# Mutating a minibinder against a Eubacteriales ribonuclease H family protein

Target sequence: MYKVYTDGAYSPRKDVGGIGFIILNDKGSVVAEFNKSYTNTTNQRMEQMAVIQALKSITVPSEIEVYSDSAYVVETYNSGWKRNCNNDLWTTIDLLLKFHKSVKFIHVRGHNGDDLNERCDRNARAAVERSSYIKPNVFKL

Starting binder sequence: SIEDKNYSKKEKRELIKGALDLYEEIAKYQGNKEGLKKVKEIREMLKKGYSLKEIRKELKILLSLLFGGDPEEYDQNDLFLKMLAKKN

All structures and outcomes described here are computed predictions, and none was tested experimentally.

## Variant 1

With L22F, Y23F and E25K in helix 1 and L79D in helix 5, the binder was predicted to bind far less readily than the starting design, which remained the template (the best design so far). No reliable complex emerged. Binder L22 had packed against target L96 and F99, and L79 against target Y2 and V31, while Y23 and E25 only grazed the target. Placing a charge in the nonpolar setting of L79 may have been costly, although no mutation was isolated.

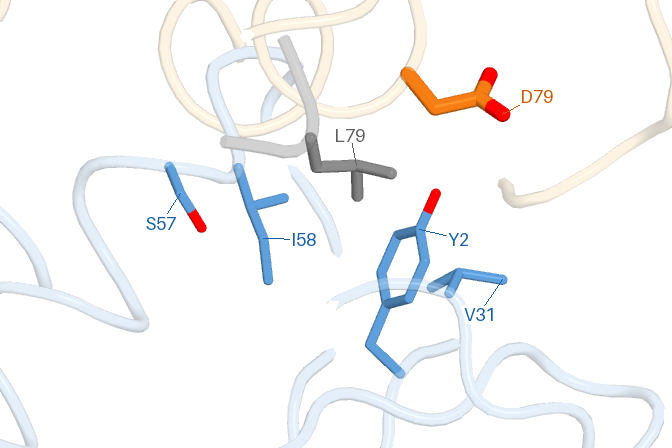
L79D overlaid on the earlier pose near target Y2, V31 and S57, with the old side chain gray, the new one orange and target residues blue. In every panel, a dashed line is a polar contact in that particular model; the text goes by what most predictions agree on, which may be fewer bonds.

## Variant 2

L22V, placed in helix 1 of the template, shifted predicted binding favorably and was carried forward. Valine kept leucine's contact with target F99 but gave up L96, against which binder I26 now packed. Binder Y23 also gained packing and a hydrogen bond with target T59. The shorter side chain may have let the helix settle more snugly.

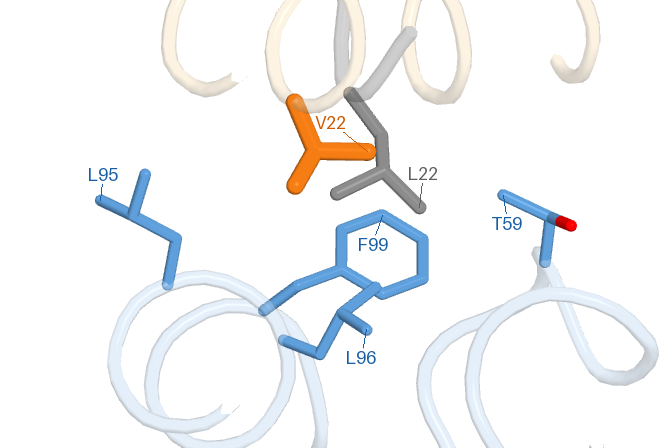
L22V with target T59, L95, L96 and F99.

## Variant 3

Predicted affinity after Y29W, in helix 1, was greatly reduced. Tyrosine had hydrogen-bonded to the backbone of target N87 and packed against D88 and T91, whereas tryptophan lay against T91 and L95. Binder Y23 lost target T59, and binder L79 lost its backbone hydrogen bond to target S57, suggesting that the larger ring disturbed the wider fit.

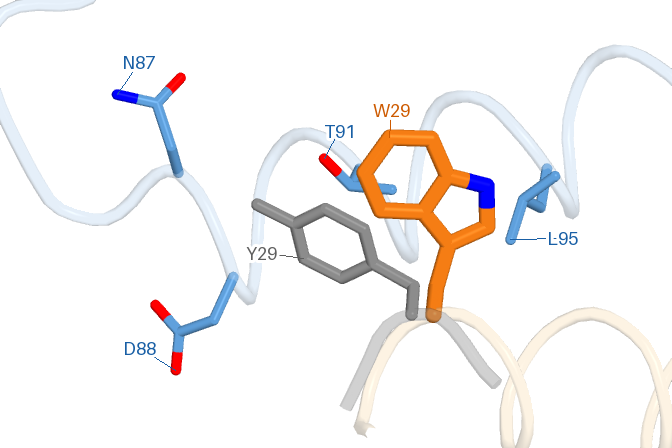
Y29W with target N87, D88, T91 and L95.

## Variant 4

Once D70Y was introduced into a loop, the binder was expected to bind more loosely. Neither residue held a steady target contact, so local interactions did not explain the result. Elsewhere, binder Y23 lost target T59, and binder L79 packed against target S57 instead of hydrogen-bonding to it.

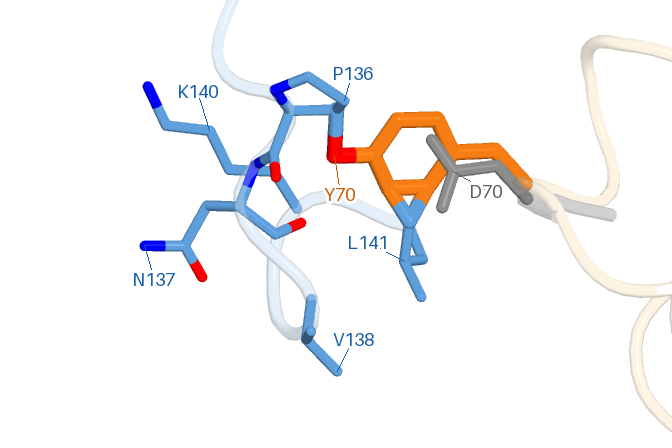
D70Y with target P136, N137, V138, K140 and L141.

## Variant 5

Relative to the template, the combination of Y23F, Y29S, G69D and Y74D was predicted to bind far worse, with no dependable pose. Y23F removed a hydroxyl from the residue bonded to target T59, and Y29S removed the ring lying on target D88 and T91. Binder G69, in a loop, had grazed target K36, while Y74 in helix 4 had packed against target K56. The loss could not be assigned to any one mutation.

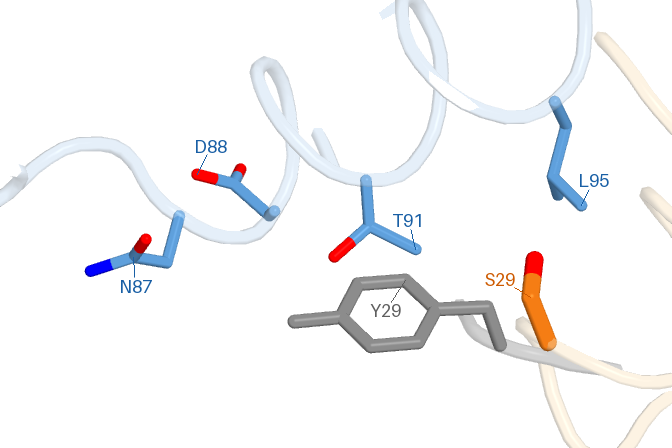
Y29S with target N87, D88, T91 and L95.

## Variant 6

For F67M, in helix 3, the computed verdict was a severely impaired binder. Methionine still packed against target I52 and K56, and touched Q53 without the earlier backbone hydrogen bond. Binder Y29 gained a hydrogen bond to target T91, but Y23 lost target T59 and I26 lost target L96. A flexible chain probably supported the interface less well than a rigid aromatic ring.

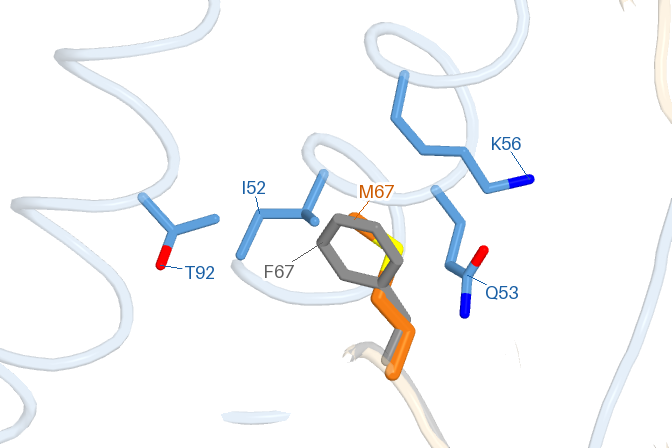
F67M with target I52, Q53, K56 and T92.

## Variant 7

Carrying G68K in the loop after helix 3, the binder was predicted to engage the target far less readily. Glycine had grazed target K36, and lysine only brushed K36 and Q53, while the binder's hydrogen bonds to target T59 and S57 from Y23 and L79 disappeared. The loop may have needed glycine's backbone freedom, or been hindered by positive charge near a target lysine.

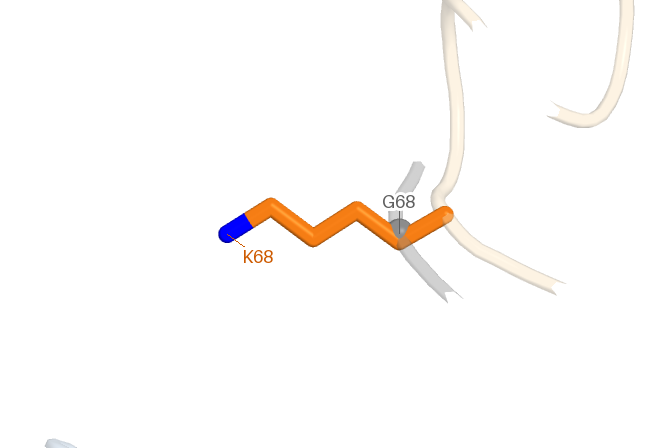
G68K, with no target residue close enough to be drawn.

## Variant 8

F80H, placed in helix 5, shifted predicted binding very unfavorably. Histidine kept the backbone hydrogen bond with target S57 and the packing on T59, but lost V60. Binder Y23 and L79 again lost their hydrogen bonds. The smaller, more polar ring apparently covered this patch less well.

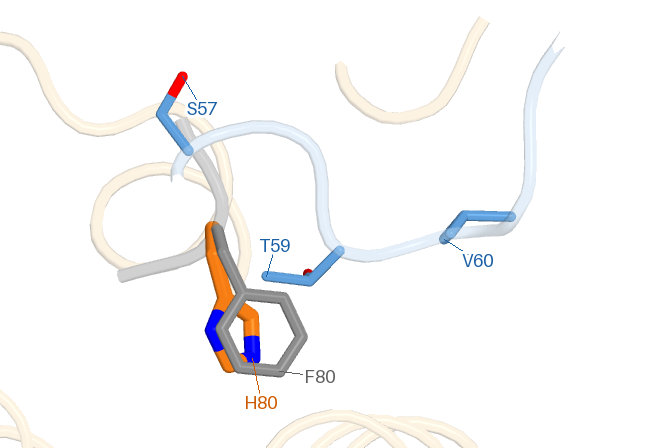
F80H with target S57, T59 and V60.

## Variant 9

Modelled affinity after S1L, at the binder's N-terminus, was sharply reduced. Leucine packed against target Y2, N25 and D26, which serine had only skimmed, but the hydrogen bonds of binder Y23 and L79 were lost. Extra nonpolar contact at this largely polar edge may have displaced more useful interactions.

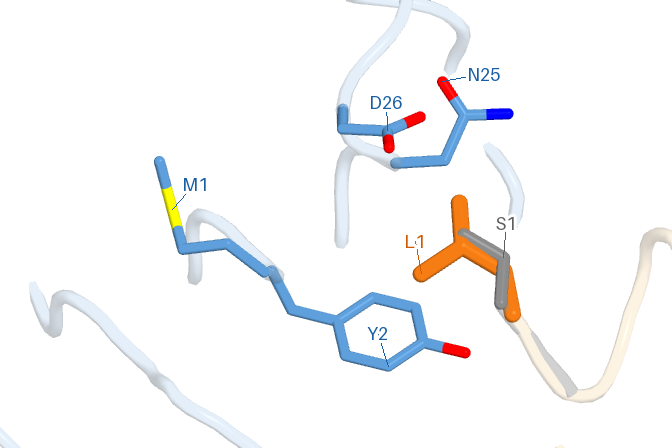
S1L with target M1, Y2, N25 and D26.

## Variant 10

Once F67N was introduced into helix 3, the binder was expected to bind much more loosely, and it could not be placed reliably on the target. A short polar amide was probably a poor substitute for the ring against target I52 and the hydrocarbon stem of K56. Together with F67M, this suggested a preference for an aromatic residue.

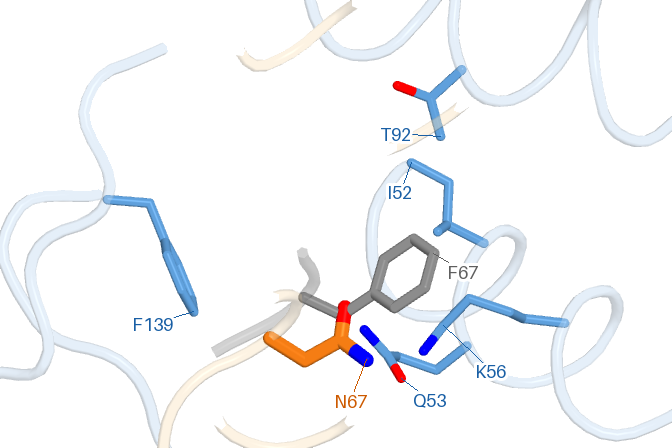
F67N with target I52, Q53, K56, T92 and F139.

## Variant 11

Relative to the template, the loop mutation D78R was predicted to bind far worse and gave no trustworthy pose. Aspartate had formed a salt bridge with target K56 and packed against S57. A long, positively charged arginine probably introduced repulsion and crowding there.

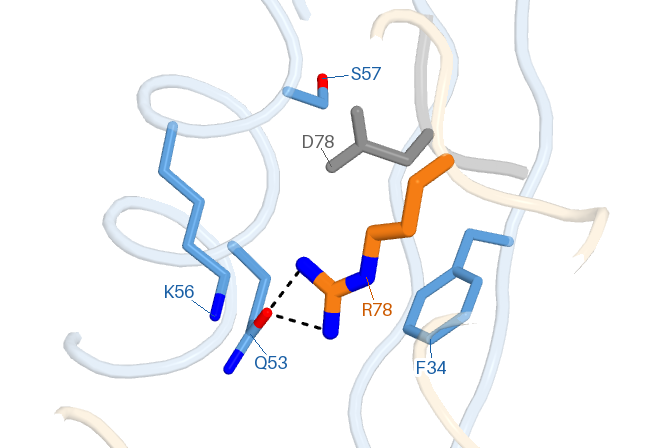
D78R with target F34, Q53, K56 and S57.

## Variant 12

For E3R, E25V, G69A and D78S together, the computed verdict was a greatly impaired binder with no settled pose. Binder E3, in the N-terminal loop, had hydrogen-bonded to target Y2 and N25; E25 had packed against target L95; and G69 had grazed target K36. Disturbing the E3 bonds while removing the D78 salt bridge to target K56 may have cost too much, but the effects were inseparable.

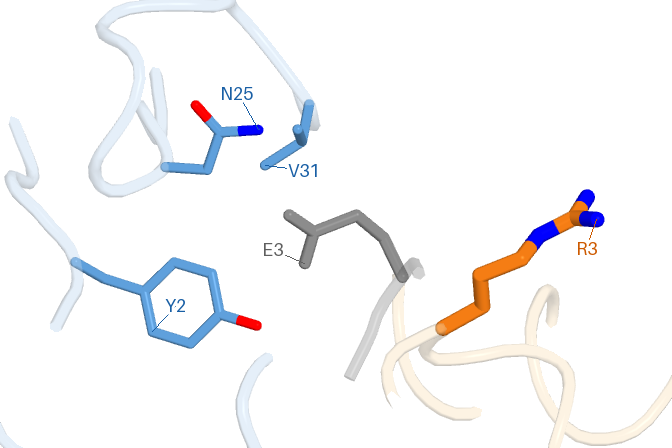
E3R overlaid on the earlier pose near target Y2, N25 and V31.

## Variant 13

With Y74I in helix 4, the binder was predicted to bind more readily, and this variant became the template. Tyrosine had packed against target K56, which isoleucine scarcely reached. Binder E25 gained a salt bridge with target K98, while E73 lost one with target K36 and L79 lost its hydrogen bond to target S57. These exchanges did not clearly explain the gain.

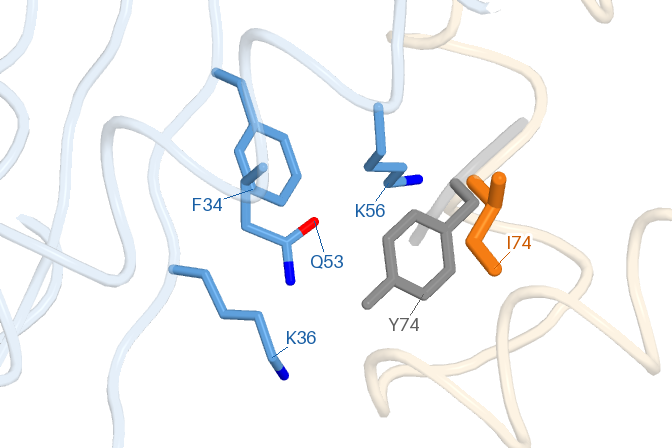
Y74I with target F34, K36, Q53 and K56.

## Variant 14

Y29S, G69D, Q76K and D78N, placed together in the template, shifted predicted binding favorably, and all were carried forward. Binder D69 hydrogen-bonded to target Q53 and formed a salt bridge with K56, while N78 gave up that bridge but still packed against target S57. The backbone of binder G68 gained a hydrogen bond to target K36. Binder S29 only grazed the target, K76 in helix 4 made no steady contact, and the E25 bridge to target K98 disappeared.

Relocating the acidic partner of target K56 may have helped, although no mutation could be credited alone. Y29S and G69D had also appeared in variant 5, so their value seemed to depend on the accompanying residues.

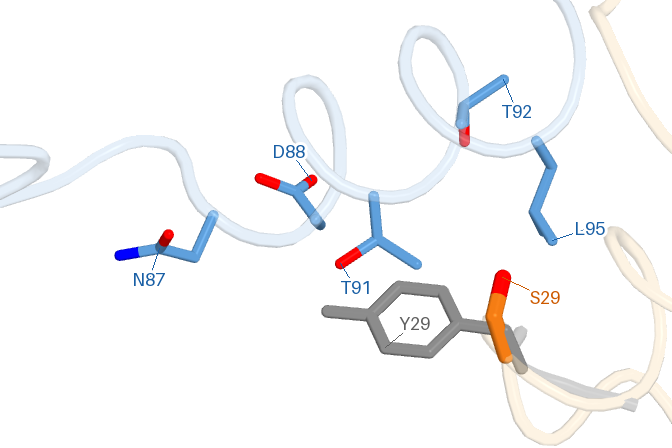
Y29S with target N87, D88, T91, T92 and L95.

## Variant 15

Predicted affinity after G18I, E25K and I26E in helix 1, together with D69S, was greatly reduced, and no credible complex formed. Binder G18 had skimmed target F99, E25 had rested on target L95, and I26 had packed against target T92, L95 and L96. Likely liabilities included a charge on that nonpolar patch, a lysine near target K98 and removal of the D69 salt bridge.

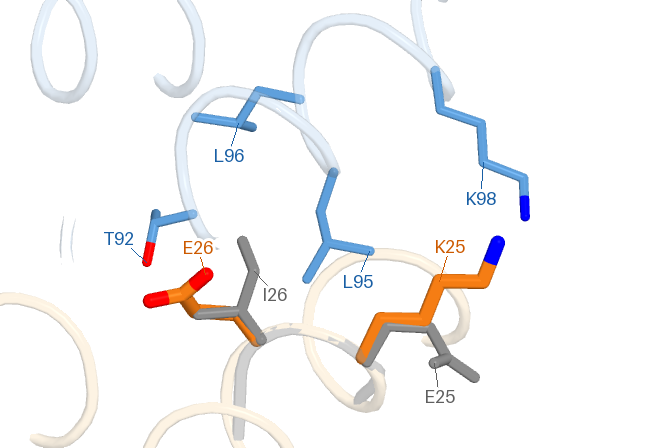
I26E and E25K overlaid on the earlier pose near target T92, L95, L96 and K98.

## Variant 16

Once V22P, S29L, D69G and K76E were introduced, the binder was expected to bind much more loosely, and its pose shifted. Binder P22 kept target F99 but exchanged L95 for P61, while G69 lost target Q53 and K56. Positions 29 and 76 still made little or no contact. Binder I2 and L15 left target V60, although D4 gained a hydrogen bond to target N25. Proline's tendency to distort helices and the missing salt bridge were both plausible causes.

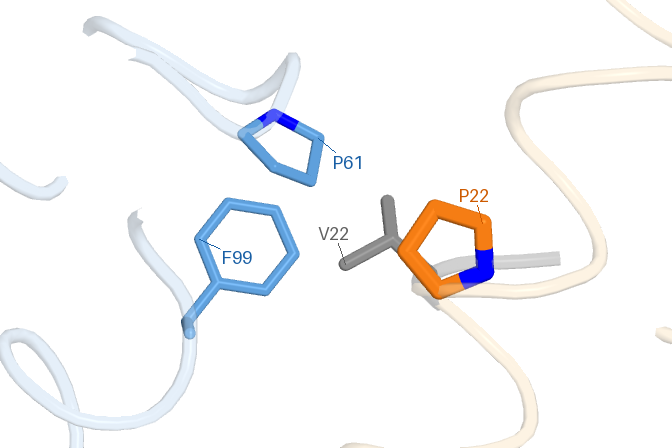
V22P with target P61 and F99, with the old binder overlaid on the new pose.

## Variant 17

Relative to the template, the combination of I2L, A19L, V22A and K82V was predicted to bind worse. Binder L2 preserved the contacts with target Y2 and V60, and V82 in helix 5 lost a marginal touch on target V31. In helix 1, L19 additionally reached target F99 while A22 lost L95. Binder Y23 lost target T59 and N78 lost target S57, although E25 regained its bridge to target K98. Redistributing bulk along helix 1 may have unsettled it.

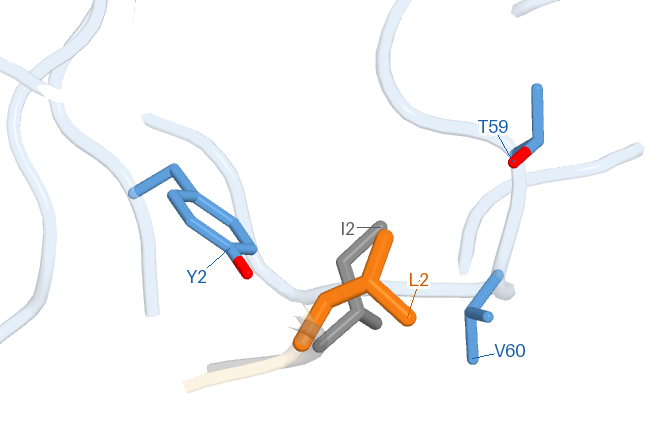
I2L with target Y2, T59 and V60.

## What the predictions favored

The best design was variant 14, which carried L22V, Y29S, G69D, Y74I, Q76K and D78N and was predicted to bind far better than the starting design.

Final binder sequence: SIEDKNYSKKEKRELIKGALDVYEEIAKSQGNKEGLKKVKEIREMLKKGYSLKEIRKELKILLSLLFGDDPEEIDKNNLFLKMLAKKN

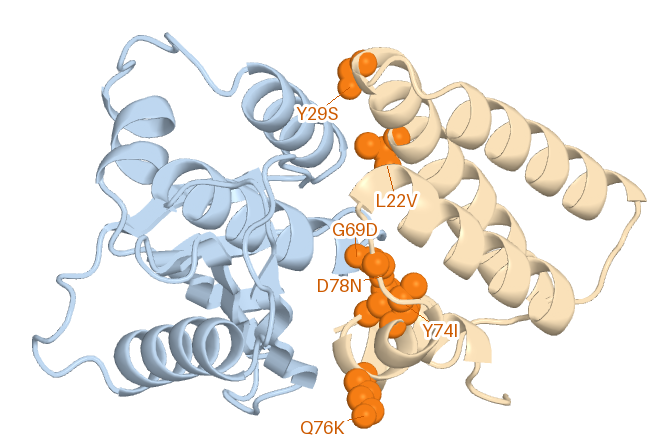
The final complex, with the target pale blue, the binder pale orange and side chains that differ from the start as orange spheres.

Against target T92, L95, L96 and F99, the predictions favored compact nonpolar residues, binder V22 and I26. The target's S57–V60 loop was held by binder L15, A19, Y23 and F80, and the Y23 hydrogen bond to T59 vanished in many weaker variants. Binder L79 covered target Y2, I23, V31 and A32 and, like F80, paired its backbone with target S57. At the edge, binder S1, E3 and D4 supplied polar partners for target D26, N25 and K27.

Around target K56, the models favored aromatic F67 and a nearby acid, finally D69, with glycine at binder position 68 and isoleucine rather than tyrosine at 74. They disfavored positive charge at binder positions 68 and 78, tryptophan at 29, leucine at 1, tyrosine at 70 and replacement of either F67 or F80. Combined mutations also cautioned, less conclusively, against proline at 22 and charges at the nonpolar positions 26 and 79.